The target is a thioesterase from Bacteroidota, and the sequence shown may be only one domain of it.

Target sequence: MSSLKQLFPATFQFTCQLLVRITDINYGGHVGNDRLLVFAHEARIQFLQHYGFTEMELDQTSLMLTKATLEIRKELFFGDQLTIAVHALHFTSKGFDLLYKIEKTEKEQSILAAIVLTTMLCYDYKNKKVALLPERVLQRLSV

Starting design, a nanobody: QVQLQESGGGLVQPGGSLRLSCAASGTSVENAYMGWYRQAPGKERELVASINDEDGPKYAESVEGRFTISRDNVKNTLYLQMNSLKPEDTAMYYCRDFSRSSWGQGTQVTVSS

Predicted starting complex, target first:
């Protein structure tokens, strides 16, 4: 089985910081696996805003998640400080993937906790159909 | 492993033409989302032409009507036909496969009288 780590670019194009909150903790005392998608979603919104977009306004189209893959490597706990690096790749005429590297800081060292890959589809909610990836979006996100 | 190899650059006078080639291996150019970038000295790279599997080619305003992007699926090669070249087209030209996040090493185009 190939790891999502093989997709890592030499340099991620965006990073942001998140704090694990008590509402992220499951009954077992650690971050629930489903919360990794919540962290990825927060990072995706900040990533898009950094490049001048939102999920609902991606240069005259919108963005829909159609597939997610998670590789879980370390448990996360309440109060953990997360650094999430985001990179866009695998562009097609109708969308692209986002790769998320989720690390936690432990004793001044970054520890890889999870890798997420989401497949994003350009979608026209008004007409309820798949849309073409706008050229401006390709230009700004493909680095 | 994906490899993209550009060729066809050189020195040409204003008004002249060149055809750049990007030979691909480890991936197919057929129906791929690909493009050509250029980088002039002291400037950021800019996308000048792109092609995908759904709609027609797209061009930067600065080259529209003068450049044509195309591909040859048999030779697994992407092309950029550059006509009516101007000194401001002088740059290193790079091929890119957007679906594989791959770049070529570039080929120099110099337009000088």
């Amino acid at each position: 089985m190939s790891s999502l780590k093989q997709l890592f670019p030499a340099t991620f194009q965006f990073t942001c910081q998140l704090l694990v909150r008590i509402t992220d903790i499951n009954y077992g005392g650690h971050v629930g696996n489903d919360r990794l998608l919540v962290f990825a979603h927060e990072a995706r919104i900040q990533f898009l805003q950094h490049y001048g977009f939102t999920e609902m306004e991606l240069d005259q189209t919108s963005l829909m998640l159609t597939k997610a893959t998670l590789e879980i490597r370390k448990e996360l706990f309440f109060g953990d400080q997360l650094t999430i690096a985001v990179h866009a790749l695998h562009f097609t005429s109708k969308g692209f993937d986002l790769l998320y590297k989720i690390e936690k800081t432990e004793k001044e060292q970054s520890i890889l906790a999870a890798i997420v890959l989401t497949t994003m589809l350009c979608y026209d909610y008004k007409n309820k159909k798949v849309a073409l990836l706008p050229e401006r979006v390709l230009q700004r996100l493909s680095v | 492993q994906v490899q993209l190899q550009e060729s066809g650059g050189g020195l040409v006078q204003p008004g002249g033409s060149l055809r750049l080639s990007c030979a691909a291996s480890g991936t197919s150019v057929e129906n791929a989302y690909m493009g050509w970038y250029r980088q002039a000295p002291g400037k950021e790279r800019e996308l000048v032409a792109s092609i995908n599997d759904e709609d027609g080619p797209k061009y930067a305003e600065s080259v529209e009507g003068r450049f044509t992007i195309s591909r040859d699926n048999v030779k697994n090669t992407l092309y950029l036909q550059m006509n009516s070249l101007k000194p401001e087209d002088t740059a290193m030209y790079y091929c890119r496969d957007f679906s594989r996040s791959s770049w070529g090493q570039g080929t120099q185009v110099t337009v000088s009288s």

Every structure and every outcome described here comes from a prediction model's view of the interface, not from a laboratory measurement.

The first mutant carried two swaps, Y33->F in the first CDR and F98->V in the third (residues are counted straight along each chain). It was strongly disfavored by the calculation, so the starting design remained the working design. There, the binder's Y33 packed on the target's F91, T92, S93 and L138, while F98 packed on the target's F91, L138 and S142 and also paired backbone to backbone with F91. The model could not place either replacement with confidence, so their new contacts are unknown. A likely factor is size: valine is much smaller than phenylalanine and offers less surface to the target's F91 and L138.

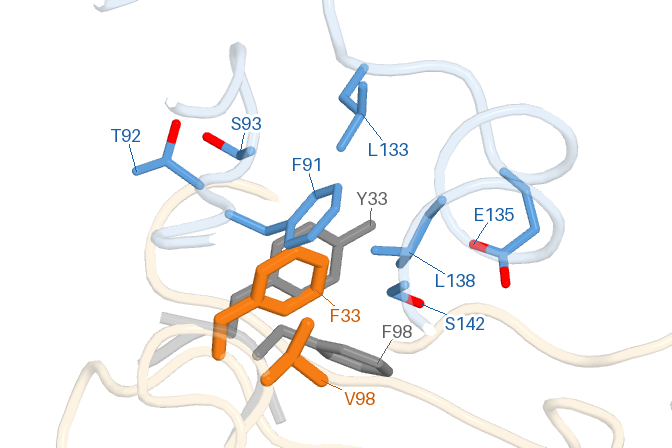
Close-up of Y33->F and F98->V near the target's F91, S93, L138 and S142, with old side chains in gray, new ones in orange and target residues in blue. These views use one predicted model apiece and draw its polar contacts as dashes; the text goes by what most predictions agree on, which may be fewer bonds.

The next mutant combined F98->I with S99->I, neighbors in the third CDR. It was predicted to bind much more weakly than the working design, which stayed unchanged. F98 had the packing and backbone pairing already described, and S99 only grazed the target's H90 and F91. Neither isoleucine was placed reliably. Isoleucine is as greasy as phenylalanine but has no aromatic ring, which may matter beside the target's F91. Since both positions changed together, the share of each is unknown.

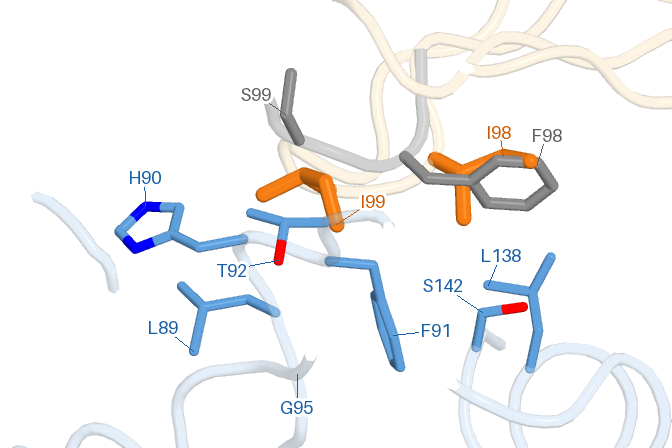
Close-up of F98->I and S99->I, laid onto the earlier design's pose, near the target's H90, F91, L138 and S142.

Another mutant paired Y33->H with S50->R, the latter in the second CDR. This one was expected to be a weaker binder, by a plain margin, and it was not carried forward. In the working design S50 made a hydrogen bond to the target's E135, and Y33 sat against F91, T92, S93 and L138. No trustworthy position emerged for H33 or R50. Arginine's positive charge might seem welcome near E135, so the trouble may lie instead with histidine, which is smaller and more polar than tyrosine and suits the greasy F91 and L138 less well.

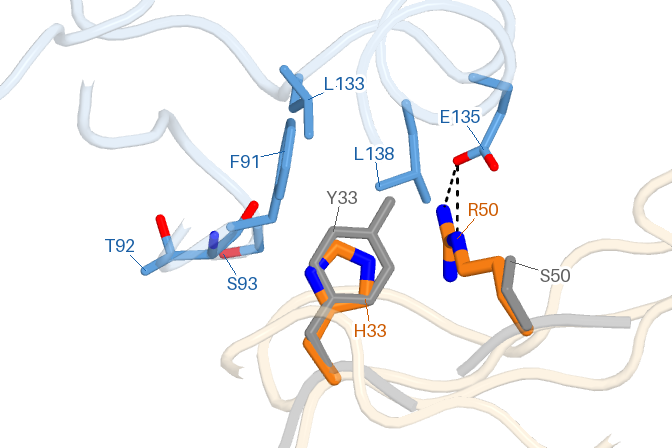
Close-up of Y33->H and S50->R near the target's F91, S93, E135 and L138.

S50->R then appeared again, this time beside D55->F, also in the second CDR. The calculation disfavored the pair by a wide margin, and the working design held. D55 had packed on the target's L132, and S50 had kept its hydrogen bond to E135. Where the two new side chains would go was left unresolved. Phenylalanine is not an obvious mismatch for a leucine, so the more likely burden is arginine's bulk in the place of a small serine. That remains a guess, because R50 was never tried alone.

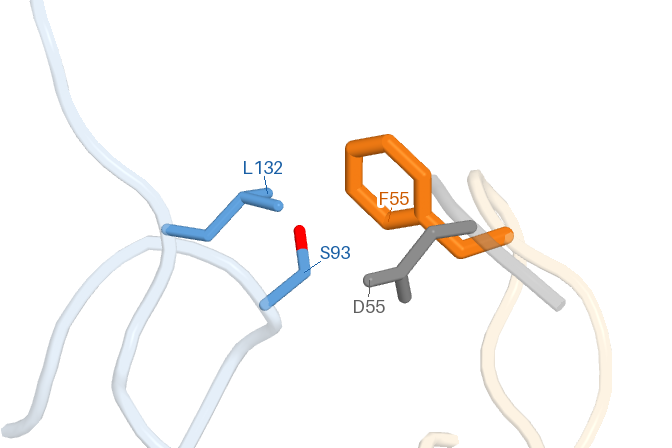
Close-up of D55->F near the target's S93 and L132.

The following mutant changed E54->R in the second CDR and R96->Y in the third. It was predicted to bind far more weakly than the working design, which therefore did not change. E54 had formed a salt bridge with the target's K94 and packed on K94 and L132. The side chain of R96 had made hydrogen bonds to the backbone of S142 and V143. The model settled on no dependable arrangement for either replacement. The simplest inference is charge: an arginine at 54 would repel K94 where a glutamate had attracted it.

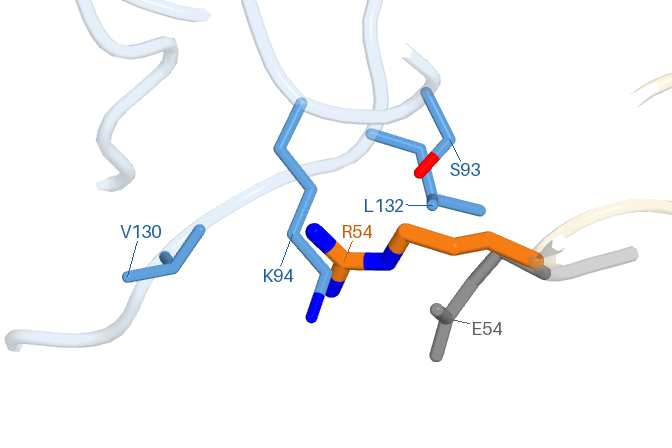
Close-up of E54->R, laid onto the earlier design's pose, near the target's S93, K94 and L132.

Y33->F returned in a mutant that also carried N52->K, in the second CDR. Its outlook was much poorer than that of the working design, and neither swap was kept. N52 had packed on the target's S93, close to where Y33 also touched the target. Again the predicted positions of the new side chains could not be trusted. Lysine is longer than asparagine and carries a positive charge, which may suit the small, neutral S93 badly. The loss of tyrosine's hydroxyl could also have contributed, and this mutant cannot separate the two.

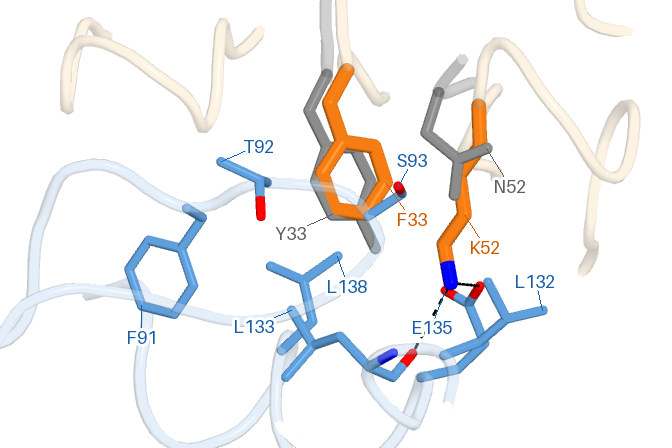
Close-up of Y33->F and N52->K near the target's F91, S93, E135 and L138.

One mutant joined K58->H in the second CDR to S99->T in the third. It was favored by the calculation, clearly though not dramatically, and became the new working design. H58 packed on the target's E135 just as K58 had. Position 99 changed more: the serine had only brushed H90 and F91, whereas T99 packed on H90 and its side chain made a hydrogen bond to the backbone of F91. Threonine's extra methyl group probably helped it fill the space beside H90. The contacts point toward T99, but the swaps were not tested apart.

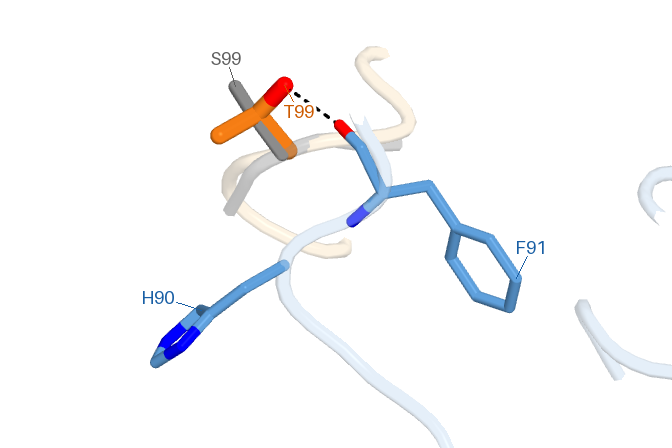
Close-up of S99->T near the target's H90 and F91.

On this new background, a mutant took Y33->W together with R96->L. It was expected to be a much weaker binder, and the working design stayed in place. Y33 now packed on the target's L133 as well as F91, T92, S93 and L138. R96 made hydrogen bonds to S142 and to the backbone of S142 and V143, bonds that a leucine side chain cannot make. Neither new residue received a confident placement. Tryptophan is larger than tyrosine and may not have fitted among so many neighbors.

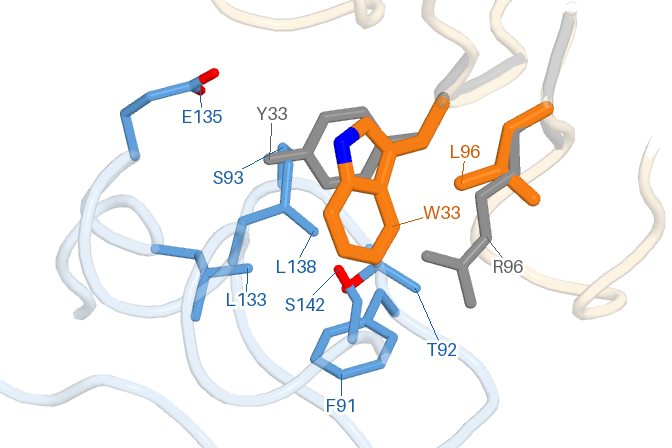
Close-up of Y33->W and R96->L, laid onto the earlier design's pose, near the target's F91, L133, L138 and S142.

Position 96 changed once more in a mutant with H58->W and R96->G. The calculation put it about level with the working design, so it was not adopted. W58 still packed on the target's E135. G96, having no side chain, lost every steady contact that R96 had made with S142 and V143. Elsewhere, the binder's R45 gained hydrogen bonds to the backbone of Q139 and S142, and W103 gained one to the backbone of V143. Against that, D53 lost its hydrogen bond to S93, D55 its packing on L132, and F98 its backbone pairing with F91. These gains and losses may roughly have cancelled.

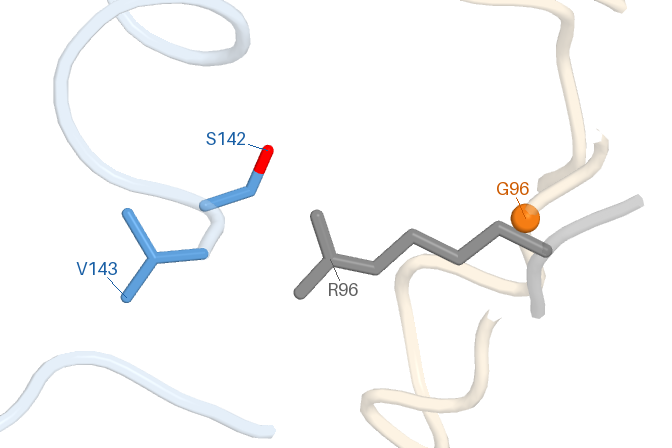
Close-up of R96->G near the target's S142 and V143.

Two swaps in the third CDR came next, T99->S and S101->N. The mutant was predicted to bind much more weakly, and the working design kept its threonine. T99 had been packing on the target's H90 and bonding to the backbone of F91, while S101 merely skimmed L89 and H90. Neither replacement could be located with confidence. Serine keeps the hydroxyl but lacks threonine's methyl group, so weaker packing on H90 is a reasonable suspicion. The larger asparagine at 101 may share the blame.

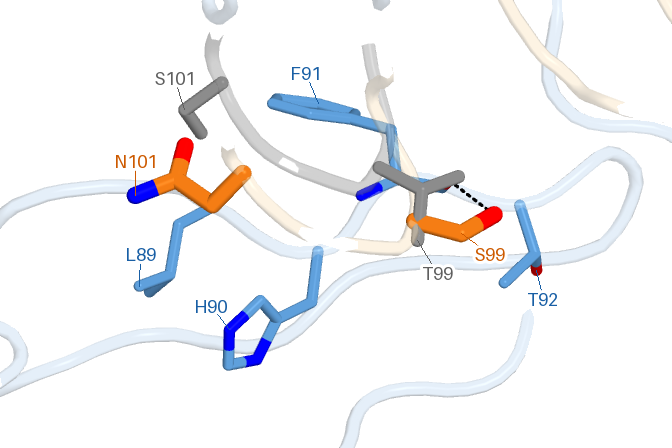
Close-up of T99->S and S101->N near the target's L89, H90 and F91.

D53->S, in the second CDR, was then combined with R96->Y. The result was strongly disfavored, leaving the working design as it was. D53 had made a hydrogen bond to the target's S93, and R96 had held S142 and V143 through its hydrogen bonds. The model gave no reliable view of S53 or Y96. Serine is shorter than aspartate and uncharged, so it may have been a poorer partner for S93, although the tyrosine at 96 could equally have done harm.

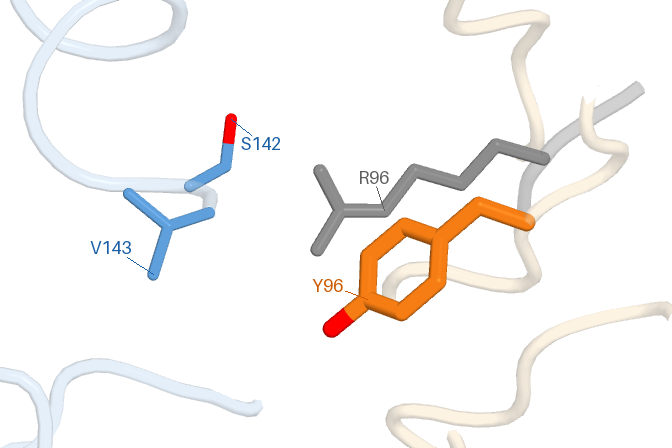
Close-up of R96->Y near the target's S142 and V143.

A mutant with H58->Y and T99->S followed. By the calculation it was a far weaker binder than the working design, and both swaps were dropped. H58 had packed on the target's E135, and T99 had made its contacts with H90 and F91. The replacements had no dependable positions. An aromatic side chain at 58 had not been costly when tryptophan stood there, which shifts suspicion toward the methyl group lost at 99. The evidence is indirect, since that tryptophan had come with a different partner.

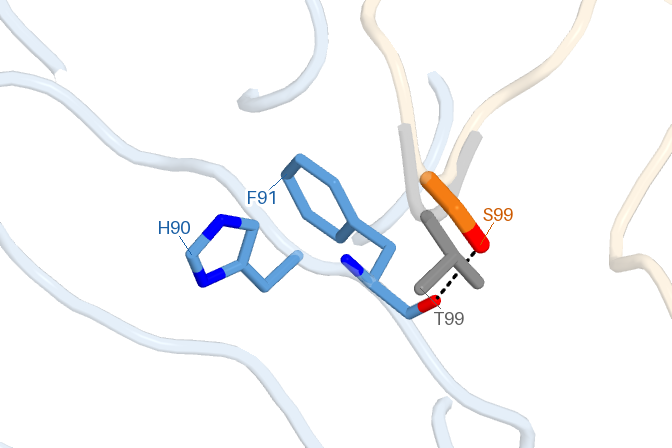
Close-up of T99->S near the target's H90 and F91.

The next mutant carried S50->A and F98->Y. It fell far behind the working design in predicted binding and was set aside. S50 had been bonded to the target's E135, and alanine has no side-chain group to make such a bond. F98 had packed on L138 and S142 while pairing with the backbone of F91. No confident placement came out for either new residue. Tyrosine differs from phenylalanine only by a hydroxyl, and that polar group may have been unwelcome against the greasy L138.

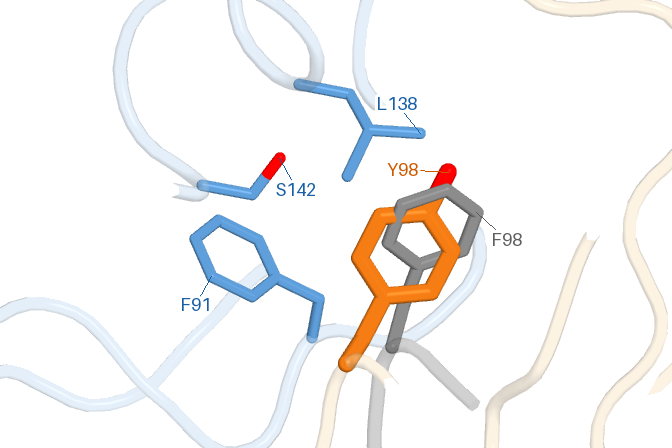
Close-up of F98->Y near the target's F91, L138 and S142.

N52->V and R96->K were tried together after that. The mutant was expected to bind much more weakly, so the working design went forward unaltered. N52 had packed on the target's S93, and R96 had its hydrogen bonds to S142 and V143. Once more the new side chains were not placed convincingly. Lysine keeps arginine's positive charge, so the likelier problem is valine, a greasy residue set against a polar serine.

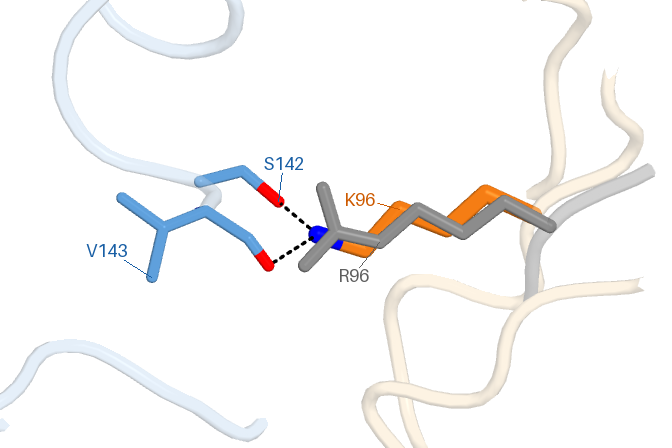
Close-up of R96->K near the target's S142 and V143.

Another mutant combined P57->L, in the second CDR, with R100->S, in the third. It was predicted to bind far more tightly than its predecessor and became the new working design. Neither residue made a steady contact with the target before or after the change. What shifted lay elsewhere: D53 now packed on the target's T92 and S93, and its side chain gained a hydrogen bond to the backbone of S93. Meanwhile Y33 lost its packing on L133, and E54 its packing on K94 and L132. These modest exchanges do not explain so large a gain, and the swaps were not separated.

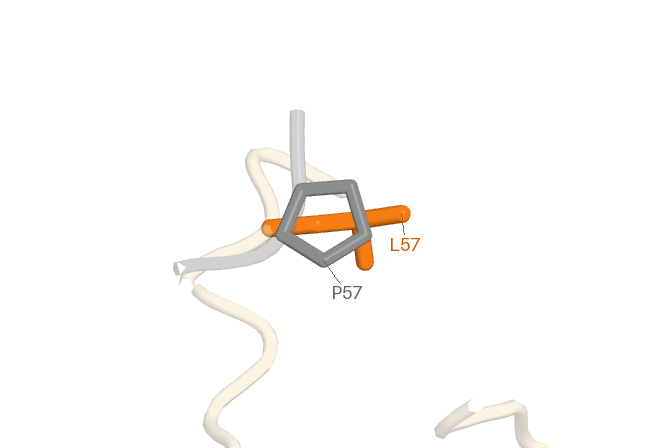
Close-up of P57->L, with no target residue close enough to be drawn.

From this improved background came a mutant with H58->K and T99->Q. It was disfavored by a plain margin, and the working design was retained. K58, a return to the starting residue, still packed on the target's E135. T99 had paired with H90 backbone to backbone and had used its side chain to bond to the backbone of F91. Q99 kept the first bond and lost the second, and E54 also stopped packing on S93. Glutamine is longer than threonine and may not have fitted the same spot.

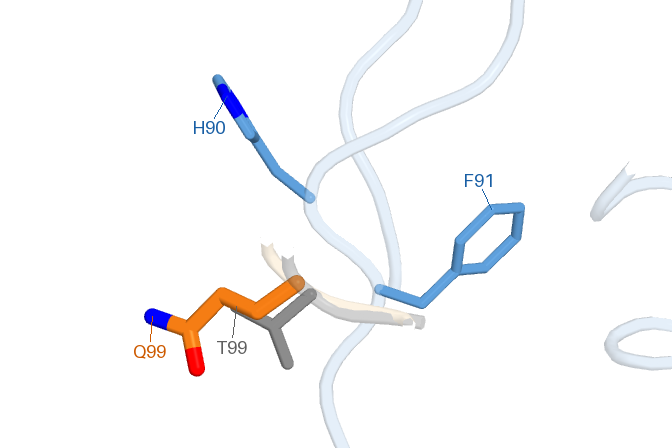
Close-up of T99->Q near the target's H90 and F91.

A further mutant changed S50->N and D53->Y, both in the second CDR. Its predicted binding was much weaker, and neither swap was accepted. By this stage S50 only grazed the target's E135, but D53 was busy, packing on T92 and S93 and bonding both to S93 and to its backbone. The model was unsure where N50 and Y53 would sit. Tyrosine is far bulkier than aspartate and has no negative charge, which probably cost those contacts with S93.

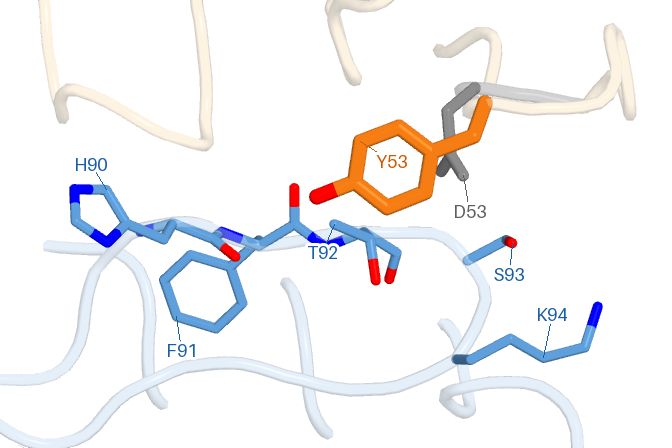
Close-up of D53->Y, laid onto the earlier design's pose, near the target's T92, S93 and K94.

The best design overall was therefore the one that had gained K58->H and S99->T, then P57->L and R100->S. It was predicted to bind far more tightly than the starting design, though the model had only moderate confidence in its interface.

Final design: QVQLQESGGGLVQPGGSLRLSCAASGTSVENAYMGWYRQAPGKERELVASINDEDGLHYAESVEGRFTISRDNVKNTLYLQMNSLKPEDTAMYYCRDFTSSSWGQGTQVTVSS

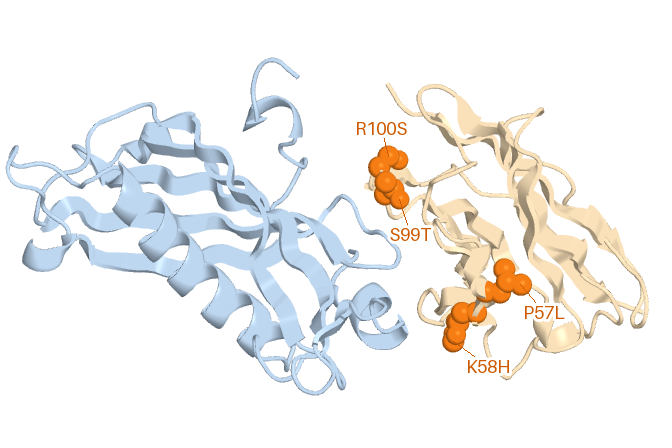
The whole final complex, with the target in pale blue, the binder in pale orange, and the side chains that differ from the start as orange spheres.

Taken together, the predictions favor a binder that sets two aromatic residues against the greasy part of this target. Position 33 wants tyrosine, which packs on the target's F91, T92, S93 and L138 and, in the final design, also bonds to E135. Phenylalanine, histidine and tryptophan all accompanied losses there. Position 98 wants phenylalanine, since valine, isoleucine and tyrosine all fared badly. Each of these swaps had a partner, so the case for both positions is consistent but not proven.

Beside that patch, the second CDR should stay polar and acidic. D53 suits S93, and E54 suits the positively charged K94, where a positive side chain is best avoided. N52 is best left alone, as lysine and valine both came with large losses. A small serine seems safest at 50, even though its own contact with E135 had faded. In the third CDR, threonine is the favored choice at 99, where it reaches H90 and the backbone of F91. Serine, isoleucine and glutamine all appeared in weaker designs.

Other positions leave more room. Histidine, lysine and tryptophan at 58 all packed on E135, so that contact alone does not decide the outcome. R96 looked important from its hydrogen bonds, yet glycine there came with almost no change, and the final design does not rely on R96 for a steady contact. Tyrosine, leucine and lysine at 96 appeared only in poor pairings, so they remain doubtful choices. Finally, L57 and S100 are worth keeping together, because the largest predicted gain came with them, even though neither touches the target and the contacts do not show why.